# Nanobody mutations against a Bradyrhizobium oxidoreductase

The target was an NAD(P)-dependent oxidoreductase of the SDR family from Bradyrhizobium, and the sequence used may cover just one domain. The site spanned a β-strand, its adjoining loops and the helices on either side. Every structure and outcome here was computed: designs were judged on their predicted interfaces, and no affinity was measured.

Target: MNDRFKDKVIIVTGAGNGIGAAAARRFHGEGAIVVLNGRREFKLAEVGAELGTDRCMIRSGDVSIAEDVESLVANVVQRFGRIDILVN

Starting binder, a 114-residue nanobody: QVQLVESGGGLVQAEGSLRLSCLVSGDAFAFFDLGWYRQAPGKQREFVARIDNFGSTKYADSVRGRFTISKDNSKKTLYLQMGSLQPEDTAVYYCRLDSGRSYWGQGTQVTVSS

Predicted complex (target, then binder):
Amino acid sequence: MNDRFKDKVIIVTGAGNGIGAAAARRFHGEGAIVVLNGRREFKLAEVGAELGTDRCMIRSGDVSIAEDVESLVANVVQRFGRIDILVN
Amino acid sequence: QVQLVESGGGLVQAEGSLRLSCLVSGDAFAFFDLGWYRQAPGKQREFVARIDNFGSTKYADSVRGRFTISKDNSKKTLYLQMGSLQPEDTAVYYCRLDSGRSYWGQGTQVTVSS
């Protein structure tokens, strides 16, 4: 494990499924703060349980809905002051 | 299928203390922001306290120093320890979970008598 993404704030959309979950695991394992985003909280919870609570946050929502995207961005910026990477 | 159930409300004399609990059903409790709000009759629901998934807390000015928010991830329970209660604290207290959507409990009545 390395710290390639230490202190980076990364939002992973579709994080409850296949490729998104794999991306979240990789960034988290490399030191990132990972925000798991997707429509189904249960799927996000499964990924969260795998990663643990350290540097991991869940924000459910539908990225096709402007209000959900605005809420997601505002919450992450309020909490961390930055967003470094958005993974679709 | 997140459900929140508040308990611990009741009637208490001024300067007294109460501890509210909010039991949260569903997975991923530890990953969400949690908070307490209250609503007195005829008033808008107002913020009381919140705790984020990393343990950072924030309080309304009116309760700072008197109320303490905490949580127990293993019990999926959010707490509000209320001290130095005054009649102005009388309200229905609501638990909130913010996952990107807001989930609210049905509330628990707190009544502070003089």
């Amino acid at each position: 494990m390395n710290d390639r993404f230490k202190d980076k704030v990364i939002i992973v959309t579709g994080a409850g499924n296949g490729i998104g979950a794999a991306a979240a695991r990789r960034f988290h394992g490399e030191g990132a703060i990972v925000v798991l985003n997707g429509r189904r909280e249960f799927k996000l919870a499964e990924v969260g349980a795998e990663l643990g609570t350290d540097r991991c946050m869940i924000r459910s929502g539908d990225v096709s809905i402007a209000e959900d995207v605005e809420s997601l961005v505002a919450n992450v910026v309020q909490r961390f002051g930055r967003i470094d990477i958005l993974v679709n | 299928q997140v459900q929140l159930v508040e308990s611990g409300g009741g009637l208490v004399q001024a300067e007294g203390s109460l501890r509210l609990s909010c039991l949260v059903s569903g997975d991923a409790f530890a990953f969400f922001d949690l908070g307490w709000y209250r609503q007195a009759p005829g008033k808008q629901r107002e913020f009381v306290a919140r705790i984020d998934n990393f343990g950072s807390t924030k309080y309304a000015d009116s309760v700072r120093g008197r109320f303490t928010i905490s949580k127990d991830n293993s019990k999926k329970t959010l707490y509000l320890q209320m001290g130095s209660l005054q009649p102005e604290d009388t309200a229905v207290y609501y638990c909130r979970l913010d996952s990107g959507r807001s989930y609210w409990g049905q509330g628990t009545q707190v009544t502070v008598s003089s």

Residues are numbered sequentially along each chain, without an antibody numbering scheme. Each candidate was made from the current lead, initially the starting binder, and compared with it.

## CDR2 and the surface around target R79

The first candidate combined F54→H in CDR2 with S99→Y in CDR3. Binder F54 had packed against target R55, R79 and F80, while binder S99 had hydrogen-bonded to target E41 and S60. The pair came out far behind in the prediction, with no reliable placement on the target. Weaker packing by histidine or crowding by tyrosine could have been responsible, but the two effects could not be separated.

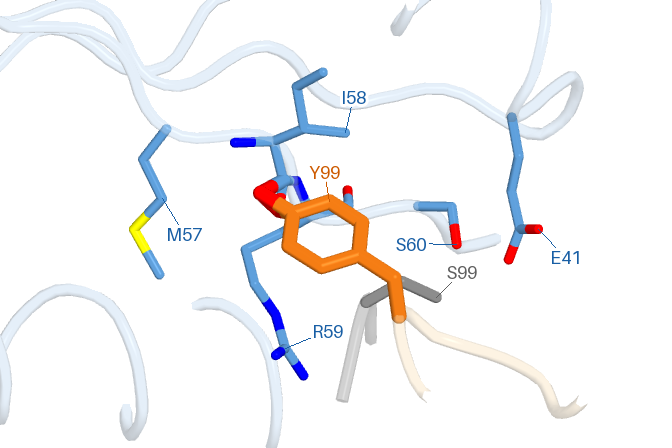
S99→Y near target E41, R59 and S60, with the old side chain in gray, the new one in orange and target residues in blue. These views use one predicted model apiece and draw its polar contacts as dashes; some don't hold up in repeat predictions, and the text doesn't count them.

F54→Y alone added a hydroxyl to the ring that lay against target R55, R79 and F80. The prediction put it far behind, and the binding arrangement became uncertain. The starting pose may have had little room for a polar group at the ring's tip.

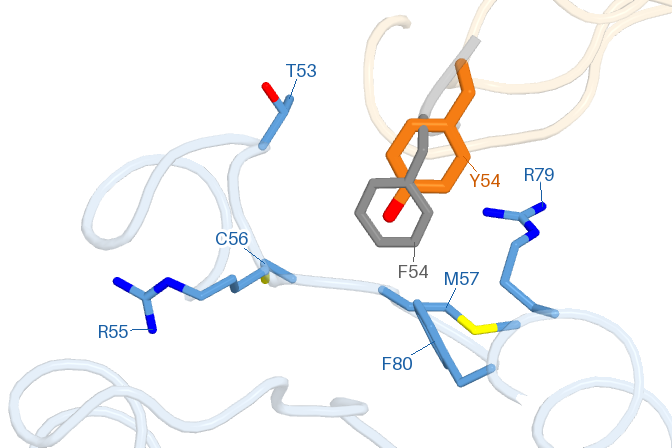
F54→Y beside target R55, R79 and F80.

In CDR1, D33→A removed the carboxylate that formed a salt bridge with target R79. This candidate came out plainly behind. Alanine made no consistent contact, and binder N53 also lost its hydrogen bond to target R79, suggesting that the aspartate helped position the arginine for its other partners.

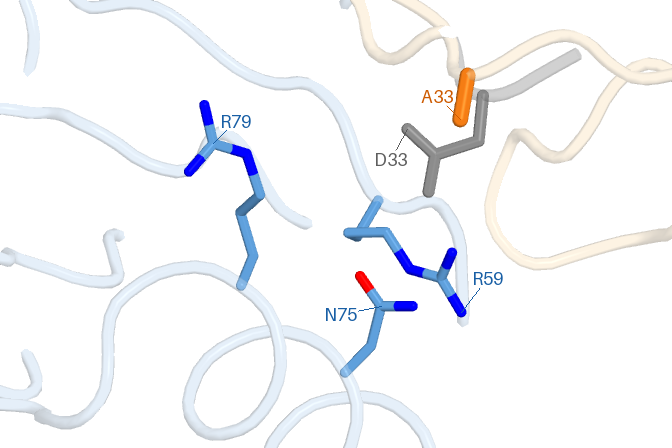
D33→A near target R59, N75 and R79.

F54→E replaced the ring on target R55, R79 and F80 with an acid. It finished far behind in the prediction and could not be docked with confidence. Although glutamate can pair with arginine, the starting pose seemed to need a flat, nonpolar surface here more than an opposite charge.

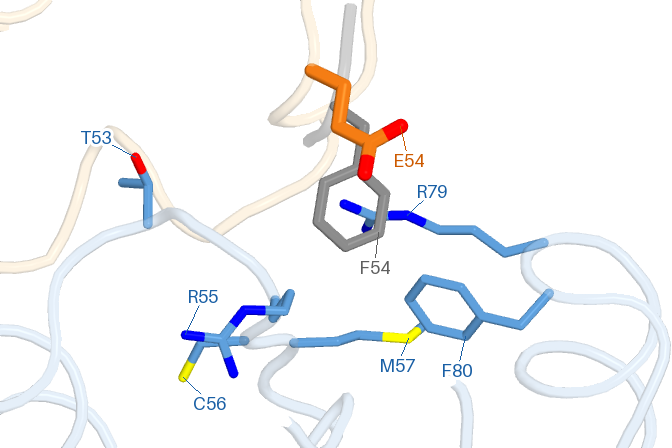
F54→E among target R55, M57, R79 and F80.

## CDR3 between the target's strand and helix

The next candidate paired N53→Q with G100→L. Binder N53 had hydrogen-bonded to target R79 and the backbone of target C56, and binder G100 had only brushed target R59 and S60. Together they came out plainly ahead in the prediction, and this became the current lead.

The longer glutamine kept those bonds and reached the backbone of target T53 too. Leucine packed against target R59, S60, D68, S71 and L72, with its backbone hydrogen-bonded to S71. The pose shifted, bringing binder D27 and A28 into backbone hydrogen bonds with target E41, while binder F32 left target I58. Filling the space between strand and helix probably helped, as may the glutamine's reach, but neither mutation was tested alone.

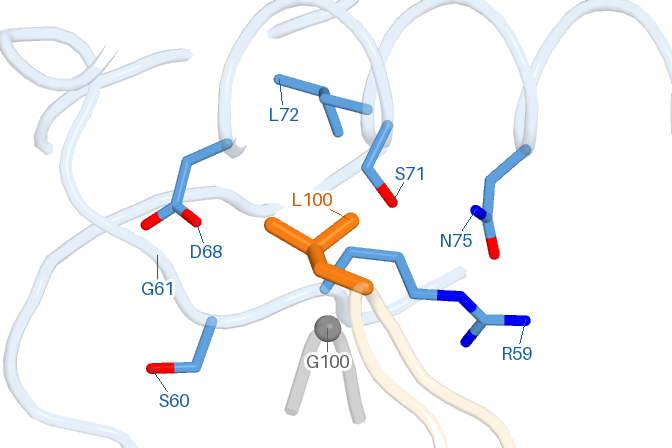
G100→L among target R59, S60, D68, S71 and L72.

F31→I and L100→I altered two packing residues at once. Binder F31 had sat against target G48, G52, T53, C56 and I58, and binder L100 between target R59 and L72. The result fell far behind, without a dependable pose. Isoleucine branches close to the backbone and might have fitted either space poorly, so hydrophobicity alone was apparently not enough.

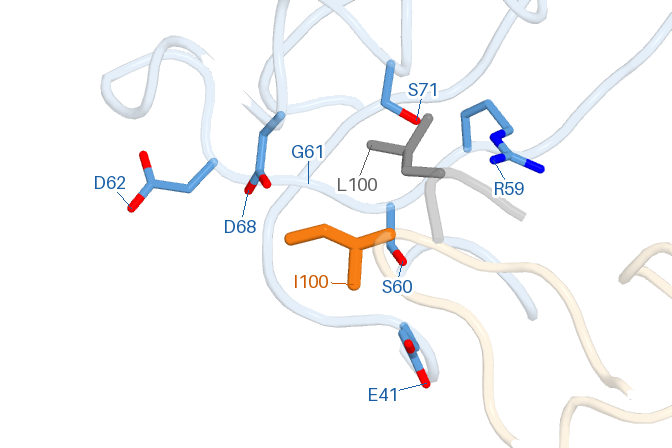
L100→I near target R59, S60, D68 and S71.

S99→T came with L100→G. Binder S99 by then only skimmed target I58 to S60, S71 and N75, whereas binder L100 was well packed between strand and helix. In the prediction this candidate came out far behind. The pose moved back toward the starting contacts: threonine hydrogen-bonded to target S60, glycine hardly reached the surface, and binder D27 and A28 lost their bonds to target E41. Losing the leucine was a likely cause, though threonine may have contributed.

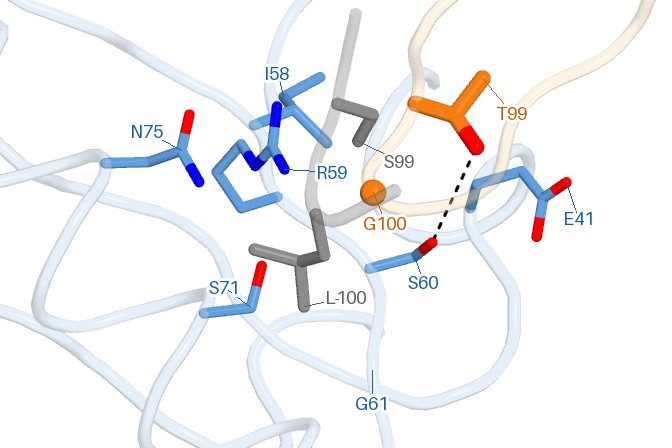
L100→G and S99→T near target R59, S60 and S71.

## CDR1 beside target T53 and E41

A30→P changed a binder residue that merely grazed target T53. It came out plainly ahead in the prediction and was carried forward. Proline touched T53 just as lightly, so contacts did not explain the gain. Its ring restricts the backbone and may have steadied CDR1 in a useful shape.

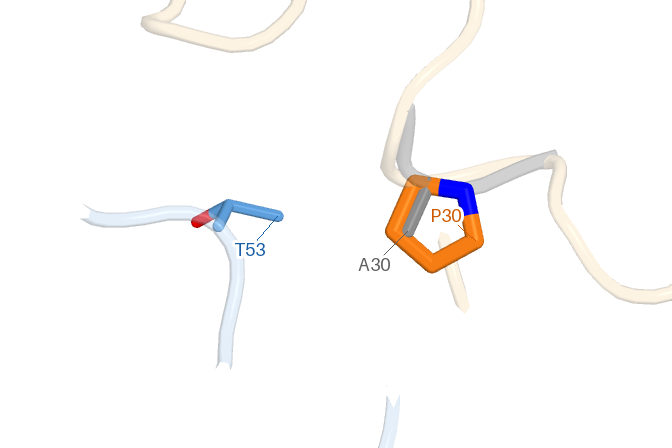
A30→P next to target T53.

F32→L replaced a binder ring that had only faint contact with target E41. The prediction placed it plainly behind. Leucine found no lasting partner, and although binder F31 gained a backbone bond to target R59, binder D27 and Q53 lost their bonds to target E41 and R79, respectively. The ring may have been supporting the surrounding loops.

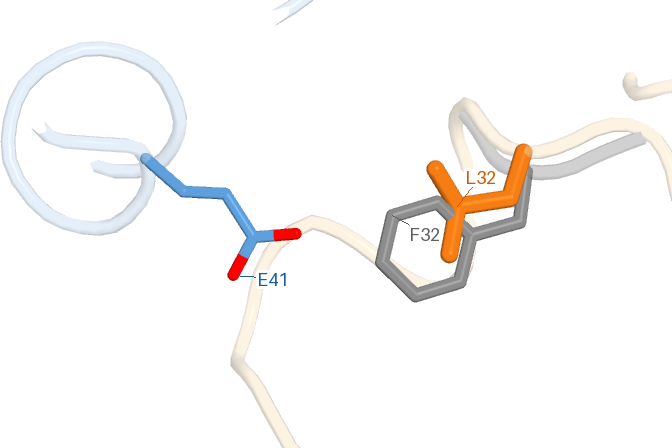
F32→L near target E41.

F32→Y added a hydroxyl to that same ring at the edge of target E41. This candidate came out plainly ahead and became the current lead. Tyrosine both packed on E41 and hydrogen-bonded to it, and binder D27 gained packing there as binder A28 gave up its backbone bond. Keeping the ring while offering the glutamate a donor was the likely advantage.

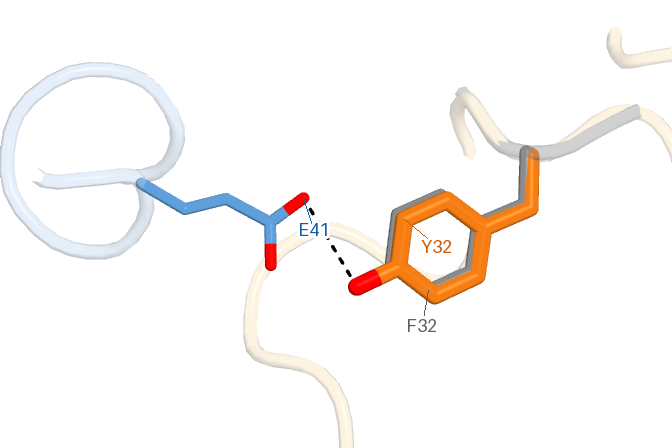
F32→Y near target E41.

## CDR1 and CDR2 on either side of the strand

Q53→L removed the binder amide that bonded to target R79 and the backbones of target T53 and C56. It landed far behind in the prediction. Leucine packed on target M57, and binder F54 regained target F80, but these nonpolar contacts apparently could not replace the hydrogen bonds.

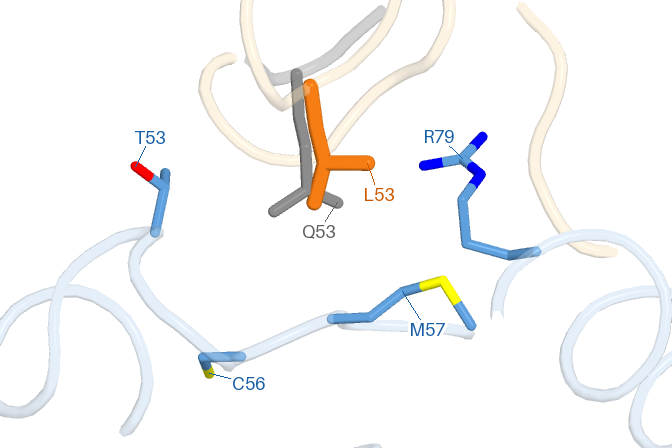
Q53→L among target T53, C56, M57 and R79.

A28→R and Y32→P were tried together. Binder A28 had nestled against target E41 and I58, and binder Y32 had packed on and bonded to E41. The candidate came out far behind, and its position on the target was unresolved. Arginine may have been too large, while proline removed the tyrosine's contacts and could have distorted the loop.

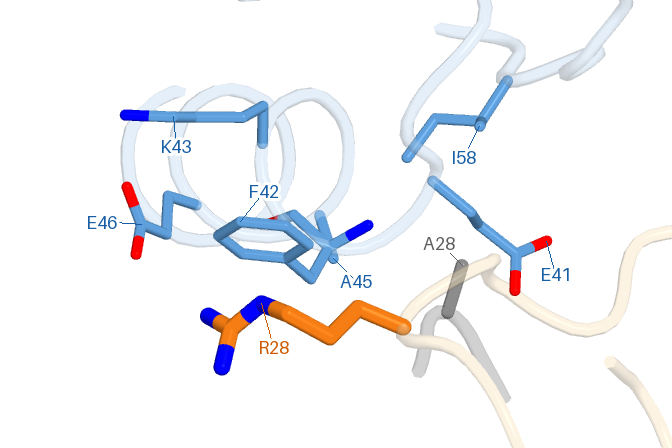
A28→R, laid onto the earlier design's pose, near target E41, F42, A45 and I58.

F54→Y was then tried in the current lead, where the binder's phenylalanine packed only on target R79. It came out about level in the prediction, and F54 was kept. Tyrosine lightly touched target T53 to C56, R79 and F80. The same mutation had been very costly in the starting binder, so the shifted pose probably depended less on this ring's exact fit.

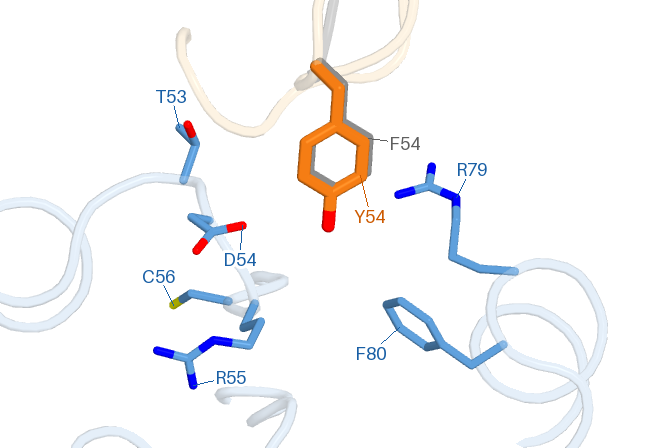
F54→Y near target T53, R55, R79 and F80.

D27→T changed a binder residue that packed on target E41 and F42 and made a backbone bond to E41, despite sharing its negative charge. The prediction left this candidate far behind. Threonine hydrogen-bonded to E41, but the packing was gone. Binder A28 traded its own packing for a backbone bond, and binder Q53 lost target R79. Relieving the repulsion seemed to be worth less than the fit that aspartate gave the loop.

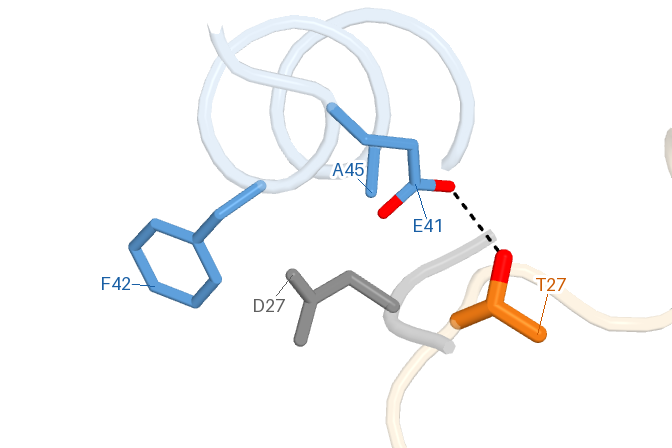
D27→T beside target E41, F42 and A45.

A28→K put a long, positive side chain where the binder's alanine met target E41 and I58. It came out far behind, with no trustworthy pose. As with arginine, a possible salt bridge to E41 did not rescue the design, which suggested that space mattered more than charge here.

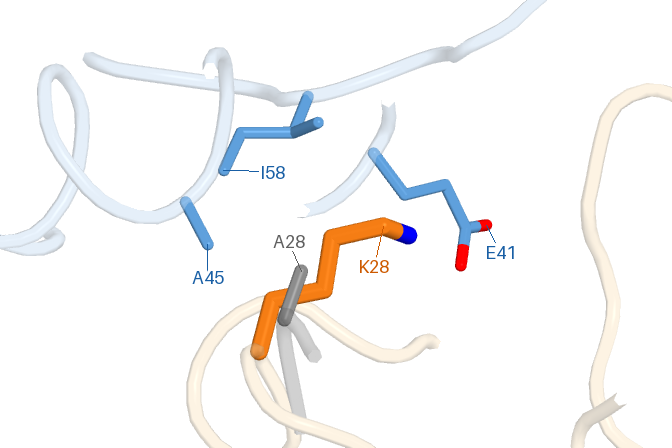
A28→K near target E41, A45 and I58.

## The hollow by target G48 and its flanks

F31→W enlarged the binder ring lying on target G48, G52, T53, C56 and I58. The two designs finished about even in the prediction, so F31 stayed. Tryptophan kept most of the packing, added target M57, and hydrogen-bonded to the backbones of target G52 and C56, while its own backbone bonded to target R59. The hollow evidently accepted a larger aromatic, but the contacts did not explain why the extra bonds brought no gain.

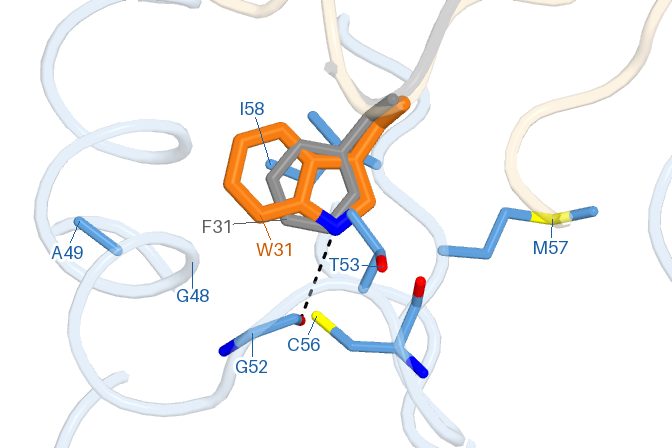
F31→W against target G48, G52, T53, C56 and I58.

F31→V shrank the side chain in that hollow between target G48 and I58. It came out far behind in the prediction, and no convincing complex emerged. Glycines leave a shallow surface that a broad ring can cover and valine probably could not, a reading that also fitted the earlier isoleucine candidate.

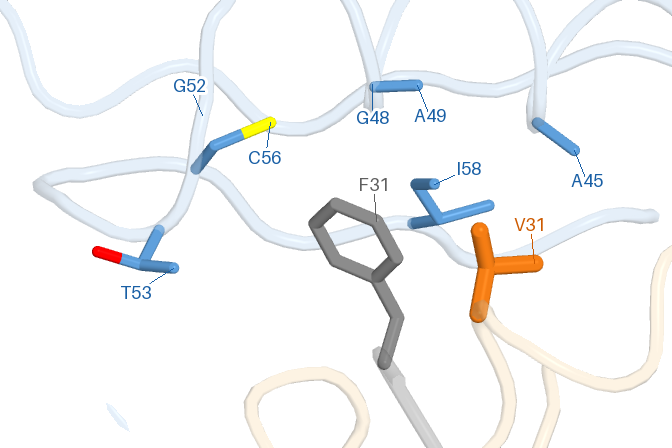
F31→V near target G48, G52, T53 and I58.

Y32→F with L100→A removed the binder hydroxyl bonded to target E41 and most of the side chain packed between target R59 and L72. This pair ended far behind. The pose shifted: phenylalanine packed on target I58, alanine's backbone bonded to target E41, and binder D27 lost its hold on E41. Phenylalanine had already trailed tyrosine at this position, and the smaller residue at 100 probably added to the loss.

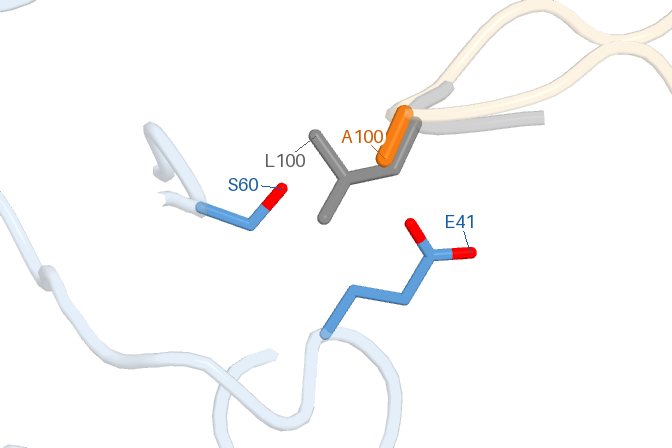
L100→A near target E41 and S60, with the old binder laid onto the new pose.

D52→R reversed the charge of a binder residue just within reach of target R79. It came out plainly behind in the prediction. The new arginine sat close to R79, and binder Q53 lost its bond to that residue, probably because repulsion disturbed the arrangement.

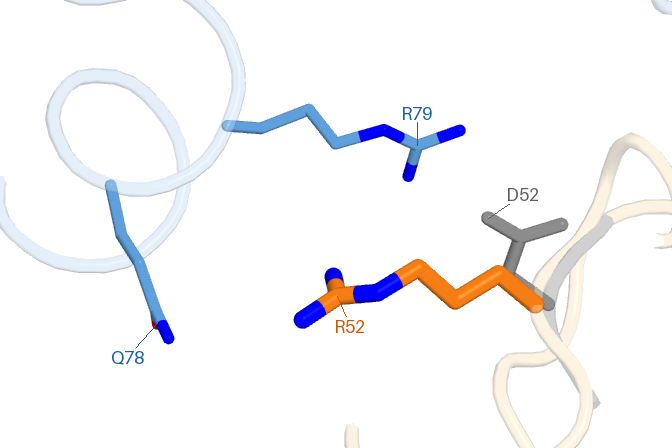
D52→R near target Q78 and R79.

## What this target wants from a binder

The best design carried A30→P, F32→Y, N53→Q and G100→L. It came out far ahead of the starting binder in the prediction, with a confidently modelled interface.

Final binder: QVQLVESGGGLVQAEGSLRLSCLVSGDAFPFYDLGWYRQAPGKQREFVARIDQFGSTKYADSVRGRFTISKDNSKKTLYLQMGSLQPEDTAVYYCRLDSLRSYWGQGTQVTVSS

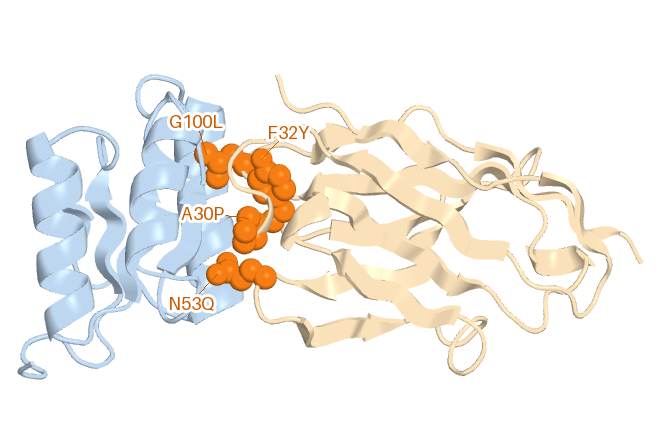
The whole final complex, with the target in pale blue, the binder in pale orange and the side chains that differ from the start as orange spheres.

The predictions favored two hydrophobic anchors on the binder. One was a broad aromatic at 31, phenylalanine or tryptophan, over target G48, G52 and I58. The other was leucine at 100, between the target's strand and helix, although it was only ever changed alongside another residue.

Around target E41, they favored binder D27, a small residue at 28 and tyrosine at 32, with proline at 30 perhaps steadying the loop. Around target R79, they favored an acid at binder 33, which also paired with target R59 in the final model, and a hydrogen-bonding amide at 53, with phenylalanine at 54 or, in the later pose, tyrosine. Binder R101 formed a salt bridge with target D68, but its contribution was not tested.

The predictions argued against long basic side chains at binder 28, small branched ones at 31, leucine at 32 or 53, and a positive charge at 52. Swaps that looked attractive by charge alone, at 27, 28 and 54, all came out far behind, suggesting that charge suited this surface only where the side chain also fitted.